Researcher: The surface this binder covers is a largely hydrophobic patch of helices and an exposed strand edge on a GDSL esterase/lipase from Triticinae.

The target sequence is: MGAKLGGDAKLQELLSKSVFLISIGSQDLNPRWNPQPDDQPQGSVIRELAELYVDAVRSLYDMGARKLAIVNTGHIGCMPKRRNYVCDQSLNEITAEFSQALPSFIPSVSSEKAGFSDSIGDFYGFETDIFADPTAFGPTCYMTDDYWFWDTEFITEHAAKLTAAAFYYGPSYYTEPITFKALLEKK

The starting minibinder, 66 residues long, is: DDEFDEEELEELAEEIAKMAMKKLQNMFDKAMKKLKKKNSKRAKLAIEMLEMMKMQLMVILVMPNN

A model of the two together, with the target as the first chain:
């Protein structure tokens, strides 16, 4: 313990060059609850969540993090109902609101904290584009309700490879403000 | 100037990732506690979102090689 901590300056140097990759909602399991929609919108809910997220990111910075890659959350309302092919639209809508808000809040940490850089991968947007036009993403890529959310590991693996390529190589509209490649290569 | 060997780097990366994971899990728990006080349908929906996010959370530390 003390020998590894005895290189504290070397540890901080290593952490500052490392990418902290946070991925949320990339598994193909399950919600347990599907509430009826209500016309009670709460914009303050998203703001409170974003504030807590920013606080968590600040604690990562205090730990030594300088490069943060975030993959936002996909269409989690569609995962539990794929055999029924019925998505929980309310769950997808609030997830989209949160995912779309991240670029409004996370950069505040980068502007406040010296040397901190972030890249937000828009998995929600990438999934949306895939569902709208699967053939644009490869000659072997086709989308049915069973394709993206099917139990086969092979189909899920293919989606993961497409996603990684999109965030690493671009096009630039799937990451903000920079690609994962640019984040990794940053001094 | 000491270099870590590959096994030592992997163990360190896993330990740091676990520490970062715990910080994020604490954030999810704190958010859910605050939302449970609101007792609105949107707050309950946000709690479900956060439960799924917490269950799916992955933190990976990609350290520079060489």
């Amino acid at each position: 313990m003390g020998a590894k901590l005895g290189g504290d300056a070397k540890l901080q140097e290593l952490l500052s060059k490392s990418v902290f990759l946070i991925s949320i909602g990339s598994q193909d399991l399950n919600p347990r609850w599907n509430p009826q929609p209500d016309d009670q919108p709460q914009g303050s809910v998203i703001r409170e969540l974003a504030e807590l997220y920013v606080d968590a990111v600040r604690s990562l910075y205090d730990m030594g993090a300088r490069k943060l890659a975030i993959v936002n959350t996909g269409h989690i309302g569609c995962m539990p109902k794929r055999r029924n092919y019925v998505c929980d639209q309310s769950l997808n809508e609030i997830t989209a609101e949160f995912s779309q808000a991240l670029p409004s809040f996370i950069p505040s940490v980068s502007s406040e904290k010296a040397g901190f850089s972030d890249s937000i991968g828009d998995f929600y947007g990438f999934e949306t584009d895939i569902f709208a036009d699967p053939t644009a993403f490869g000659p072997t890529c086709y989308m049915t309700d069973d394709y993206w959310f099917w139990d086969t590991e092979f189909i899920t693996e293919h989606a993961a490879k497409l996603t990684a390529a999109a965030f690493y190589y671009g096009p630039s509209y799937y990451t903000e403000p920079i690609t994962f490649k640019a984040l990794l290569e940053k001094k | 100037d000491d270099e870590f060997d590959e096994e030592e780097l992997e163990e360190l990366a896993e330990e740091i990732a676990k520490m970062a994971m715990k910080k994020l899990q604490n954030m999810f728990d704190k958010a859910m506690k605050k939302l449970k006080k609101k007792n609105s349908k949107r707050a309950k929906l946000a709690i479900e979102m956060l439960e799924m996010m917490k269950m799916q959370l992955m933190v990976i530390l990609v350290m520079p090689n060489n």

Modeller: The binder lays two helices across that patch and pairs a short strand with the target's. These structures and binding effects are all computed, so experiments might show something different.

Researcher: Could you tell me whether D2→Y in the binder's opening loop, with V59→N in its strand, improves affinity?

Modeller: No, predicted affinity drops, so the starting design remains the parent. Y2 loses D2's backbone hydrogen bond to target K10. V59 only grazed the target, but N59 pairs with target S23 in place of binder M58, while binder L61 takes over target L21 from I60. That slipped strand pairing may be the cost.

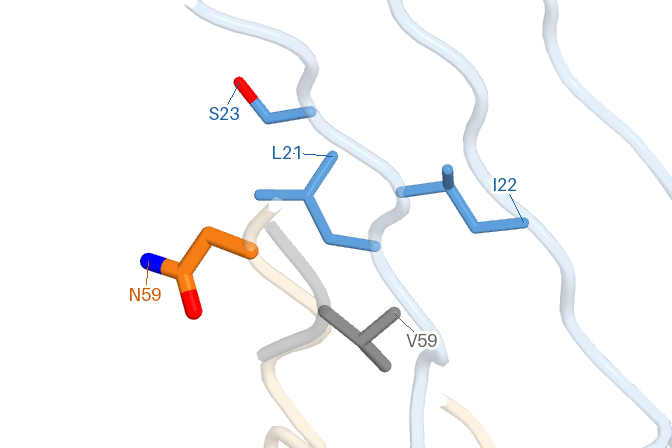
V59→N beside target L21, I22 and S23, with the old side chain gray, the new one orange and target residues blue. Throughout, dashed lines are the polar contacts of just the one model drawn; the description keeps to bonds found in a majority of the models.

Researcher: Do A20→F and A31→K, both in the first helix, damage binding?

Modeller: They do; predicted binding suffers, and the parent stays. Binder A20 rested on target F20, whereas the new ring reaches target I22, A56, L60 and M63. K31 adds a salt bridge to target E48, but binder I16, M19 and K23 each lose a contact, suggesting that the ring displaces its neighbours.

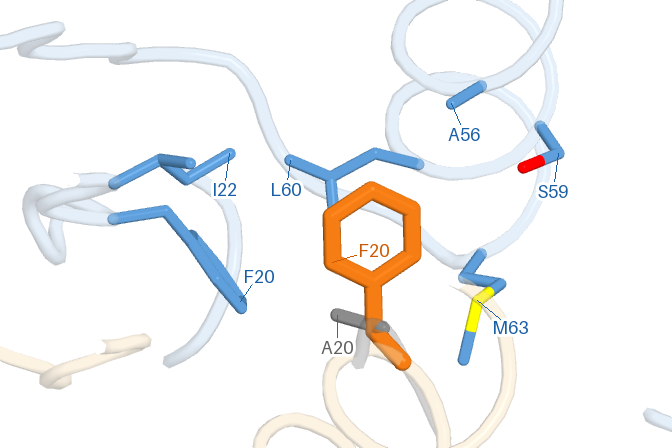
A20→F among target F20, I22, A56, L60 and M63.

Researcher: With A46→M in the second helix and V62→H in the strand, would the complex be more or less stable?

Modeller: About equally stable, as modelled, so neither is kept. M46 packs against target V45, I46, L49 and I94, which alanine hardly reached. H62 trades pairing with target V19 for contacts with K17 and S18. The binder shifts and loses other second-helix packing, so gains and losses may cancel.

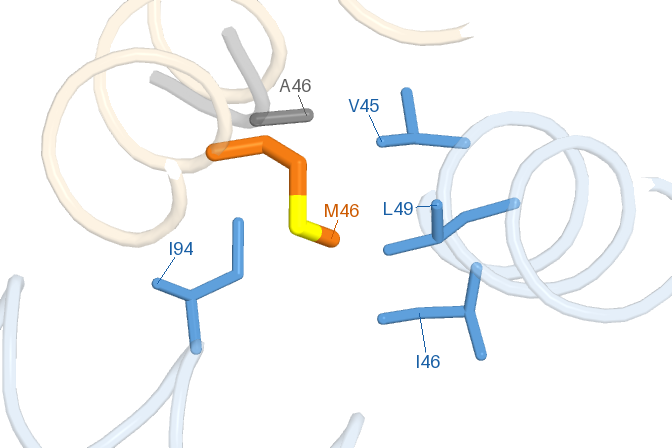
A46→M with target V45, I46, L49 and I94.

Researcher: Does affinity improve with F4→L in the opening loop and L24→K in the first helix?

Modeller: No, predicted affinity drops sharply, and both are discarded. In the parent, F4 lies against target K10 and L14, and L24 against target I22. The variant cannot be placed reliably, so its contacts are unknown. Burying lysine's charge is a plausible penalty, though this round doesn't separate the substitutions.

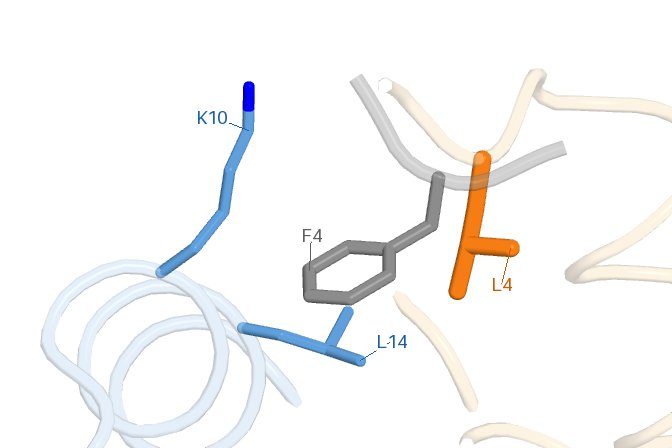
F4→L with target K10 and L14.

Researcher: Assess whether D2→S, with E11→I in the first helix, damages binding.

Modeller: It doesn't; predicted binding holds, and the parent is unchanged. Binder position 11 makes no lasting contact either way. S2 gives up the hydrogen bond to target K10, so that bond looks dispensable, which casts more suspicion on V59→N in the first round.

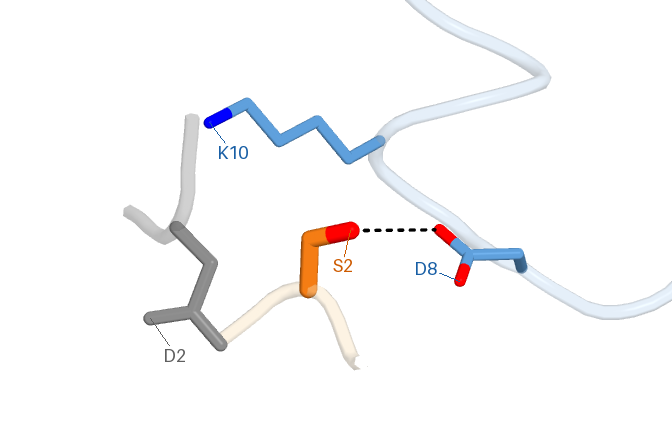
D2→S near target D8 and K10, with the old binder laid onto the new pose.

Researcher: If R42→H and M53→I went into the second helix, would the complex be more or less stable?

Modeller: Less stable, by prediction, so both are dropped. H42 touches target P41 and Q42 but lacks arginine's salt bridge to target E97 and hydrogen bond to the Q42 backbone. I53 keeps target I24 while losing T73 and F98. Both replacements have shorter reach, and either could be responsible.

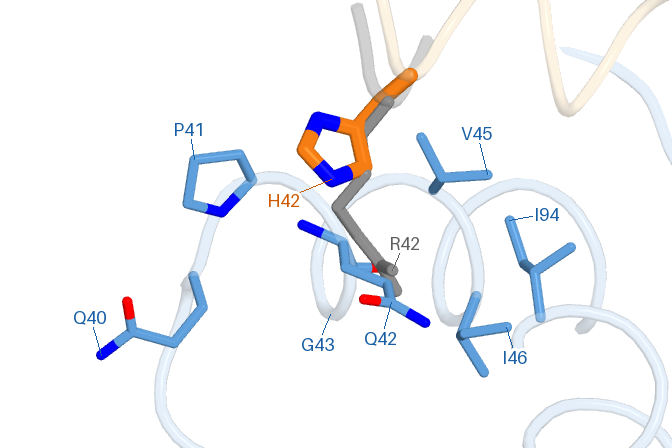
R42→H near target P41, Q42 and I94.

Researcher: Would A31→E in the first helix and L45→K in the second raise affinity?

Modeller: No, computed affinity falls, and the parent stands. E31 puts a negative charge beside target E48, where alanine was neutral. K45 gains a salt bridge to target D88 but loses leucine's packing against target I94. Repulsion and lost hydrophobic contact may outweigh the new bridge.

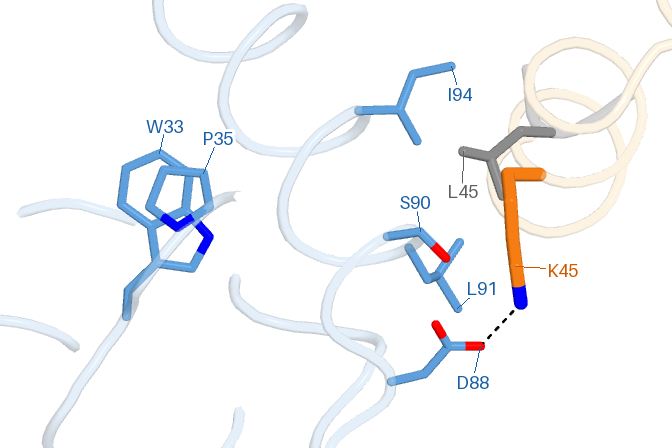
L45→K near target D88, S90, L91 and I94.

Researcher: Is binding harmed by E10→K in the first helix and Q56→N in the second?

Modeller: It isn't; predicted binding improves, and this becomes the parent. Binder position 10 has no persistent target contact before or after, and N56 sits against target G25 as glutamine did. A shorter amide or the charge reversal might help, but the contacts don't explain the gain.

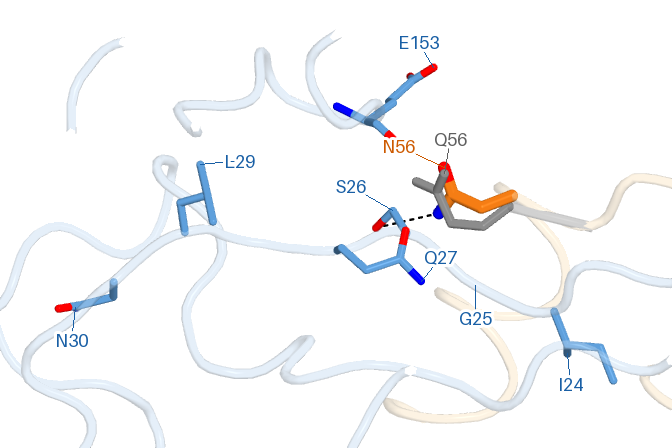
Q56→N beside target I24, G25, S26 and Q27.

Researcher: Would I16→V in the first helix, with M53→Q, make the complex more or less stable?

Modeller: More stable in the predictions, and both are carried forward. V16 keeps target L15 and F20 but lets go of target M63. Q53 retains target I24, exchanges F98 for T73, and hydrogen-bonds to target Y53 and T73. Its amide can satisfy hydroxyl groups that methionine serves poorly, a likely benefit, although V16 may contribute.

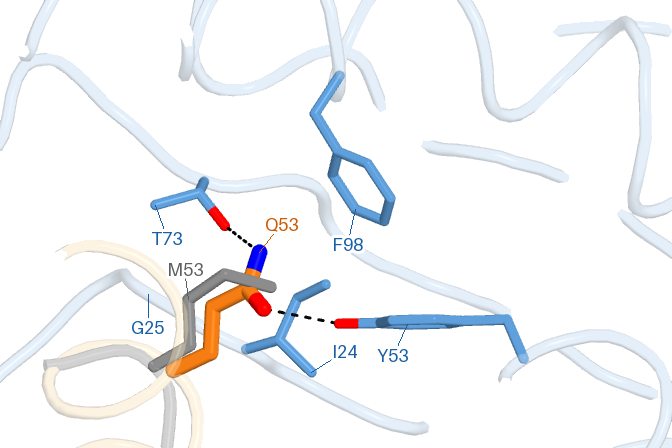
M53→Q among target I24, Y53, T73 and F98.

Researcher: Can you tell me whether M58→K in the binder's strand and M63→F in its tail improve affinity?

Modeller: Yes, predicted affinity improves, and both join the parent. K58 preserves the backbone bond to target S23, and F63 rests on target L14 as methionine did. An aromatic ring could cover that leucine better, but the unchanged contacts leave the cause open.

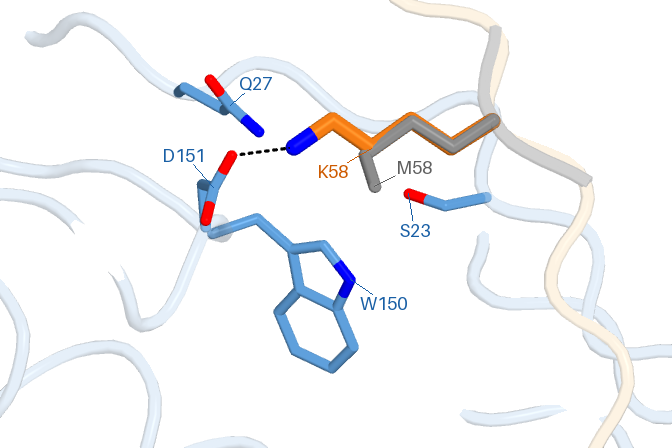
M58→K near target S23, Q27, W150 and D151.

Researcher: Assess whether the strand substitutions I60→V and L61→P damage binding.

Modeller: They do; predicted binding suffers badly, and neither is kept. V60 retains its backbone bond and packing with target L21, but P61 all but loses leucine's contact with target F20. Proline also lacks a backbone NH and fits strands poorly, making it the likelier cause.

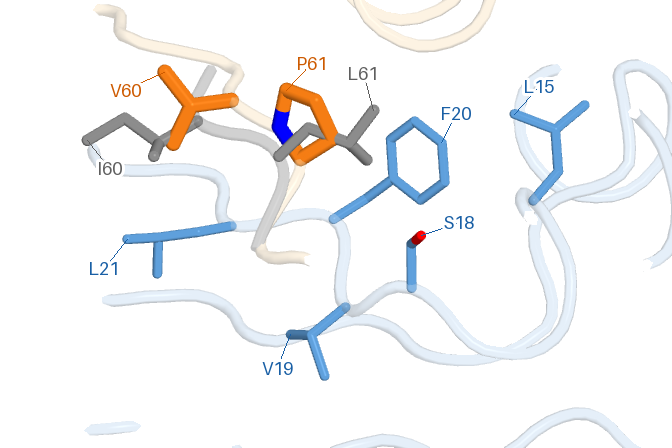
I60→V and L61→P near target V19, F20 and L21.

Researcher: With M52→N in the second helix and V62→I, does the complex gain or lose stability?

Modeller: It is expected to be about equally stable, so the parent stays. The shorter, polar N52 keeps target I76 but loses M79. I62 holds valine's contacts with target V19 and L184 and adds packing against target V19 and L21. The effects may offset each other, or both be small.

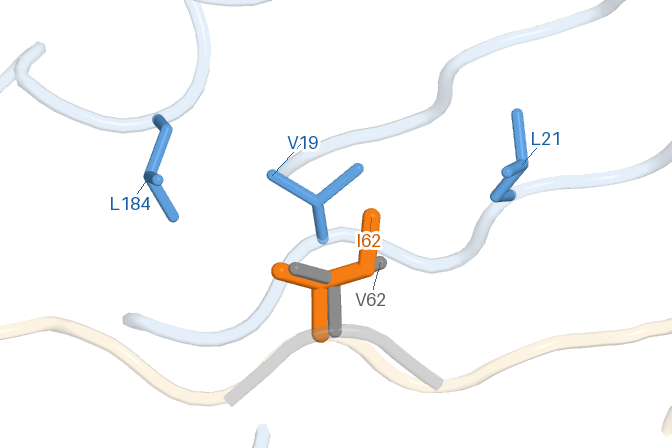
V62→I with target V19, L21 and L184.

Researcher: Does F28→L in the first helix, paired with I60→V, improve affinity?

Modeller: No, predicted affinity is steady, and neither is adopted. Leucine meets target Y53 as phenylalanine did. V60 loses side-chain contact with target L21 but keeps the backbone bond. Since valine seems tolerated here, proline probably caused the large loss when I60→V accompanied L61→P.

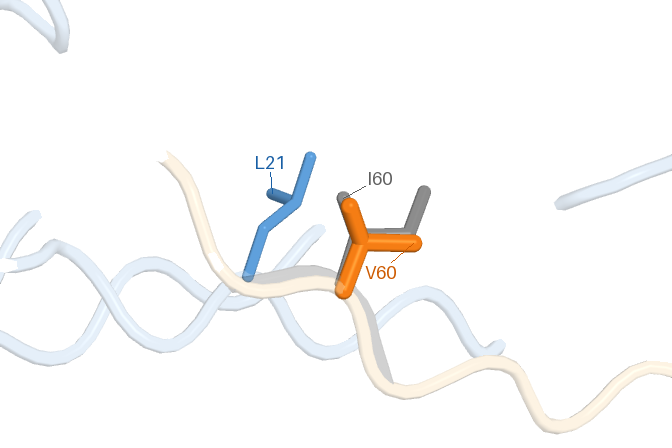
I60→V beside target L21.

Researcher: Would L50→F in the second helix, with V62→A, hurt binding?

Modeller: It would; modelled binding weakens, and the parent is retained. F50 keeps target L49 and adds target Y53. A62 still pairs with target V19 but no longer reaches L184. Either that lost hydrophobic cover or the bulkier ring could be the cost.

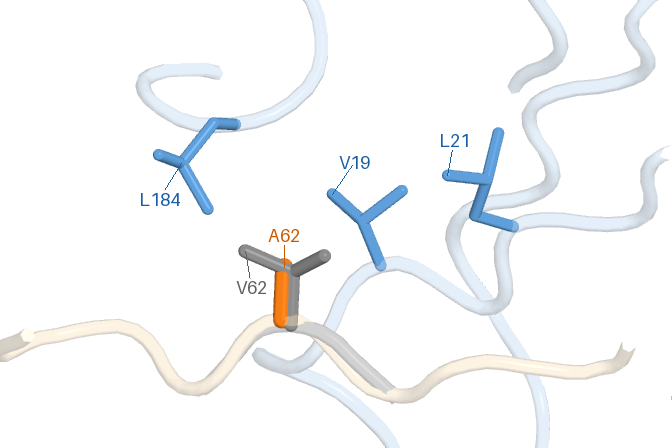
V62→A with target V19, L21 and L184.

Researcher: If L24→Y and V62→I went in, would the complex be more or less stable?

Modeller: Far less stable, the predictions say, so both are left out. Y24 extends beyond target I22 to A56 and L60, while binder F28 loses target Y53 and binder L9 loses target L11. I62 loses target L184 here, but was tolerated earlier. I infer that tyrosine's bulk and hydroxyl fit this hydrophobic site poorly.

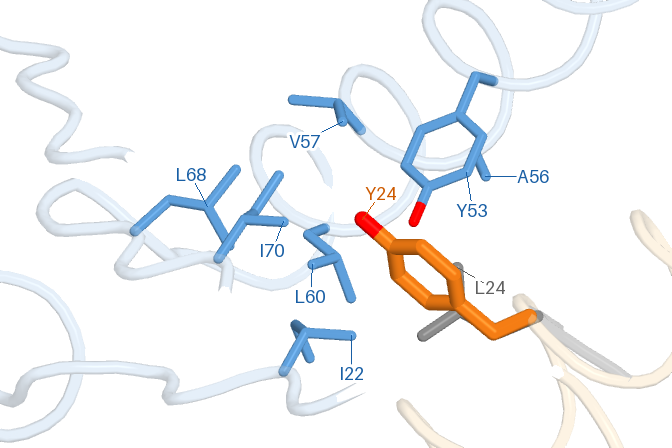
L24→Y among target I22, Y53, A56 and L60.

Researcher: Is affinity improved by L57→Y, in the loop before the strand, together with K58→M?

Modeller: No, predicted affinity drops steeply, and the parent stays. Y57 only brushes the target, as leucine did. M58 keeps the backbone bond to target S23 and adds packing there. Farther away, binder L9 and F28 lose contacts while F4 and M19 gain some. The local contacts don't explain so large a drop; methionine served in earlier parents, which tentatively implicates tyrosine.

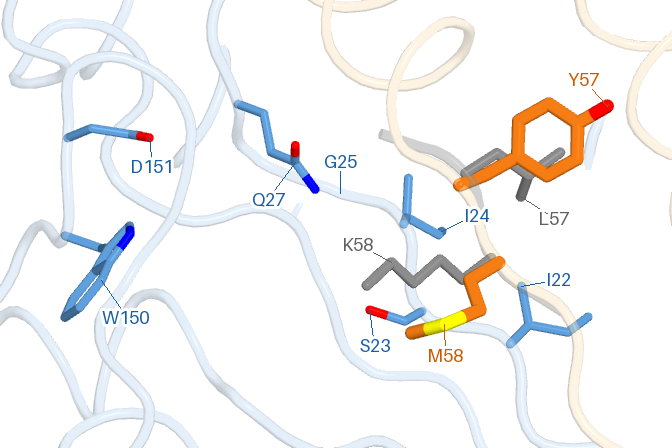
L57→Y and K58→M near target I22, S23, I24 and G25.

Researcher: Which design comes out best overall?

Modeller: The parent from the tenth round, carrying E10→K, I16→V, M53→Q, Q56→N, M58→K and M63→F. It is predicted to bind far better than the start, with a confidently modelled interface.

Its sequence is: DDEFDEEELKELAEEVAKMAMKKLQNMFDKAMKKLKKKNSKRAKLAIEMLEMQKMNLKVILVFPNN

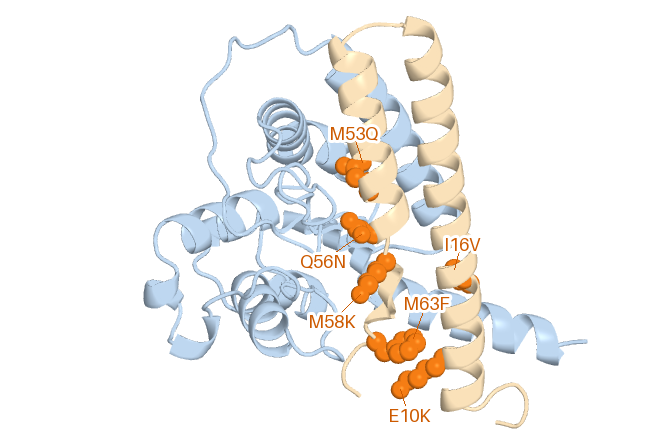
The whole final complex, with the target pale blue, the binder pale orange and side chains that differ from the start as orange spheres.

Researcher: What does this target want from a binder?

Modeller: The predictions favor a strand whose positions 58, 60 and 62 pair with the backbone of target S23, L21 and V19, with binder L61 covering target F20. Valine or isoleucine suits 60 and 62. On the first helix they favor modestly sized hydrophobic side chains: V16 against target L15 and F20, A20 against target L60, and L24 against target I22.

On the second helix, nonpolar L45 and M49 cover target L91, I94 and F98, while R42 bridges to target E97 and Q53 hydrogen-bonds to target Y53 and T73. Binder K10, N56, K58 and F63 belong to the favored combination too, though substitutions came in pairs and none earns sole credit.

The predictions argue against charge or a bulky polar ring at binder position 24, proline in the strand and shifted strand pairing. More tentatively, they disfavor large rings at 20 and 57 and either charge at 31. Added contacts alone are a poor guide, since several designs gain them and are still predicted to bind less well.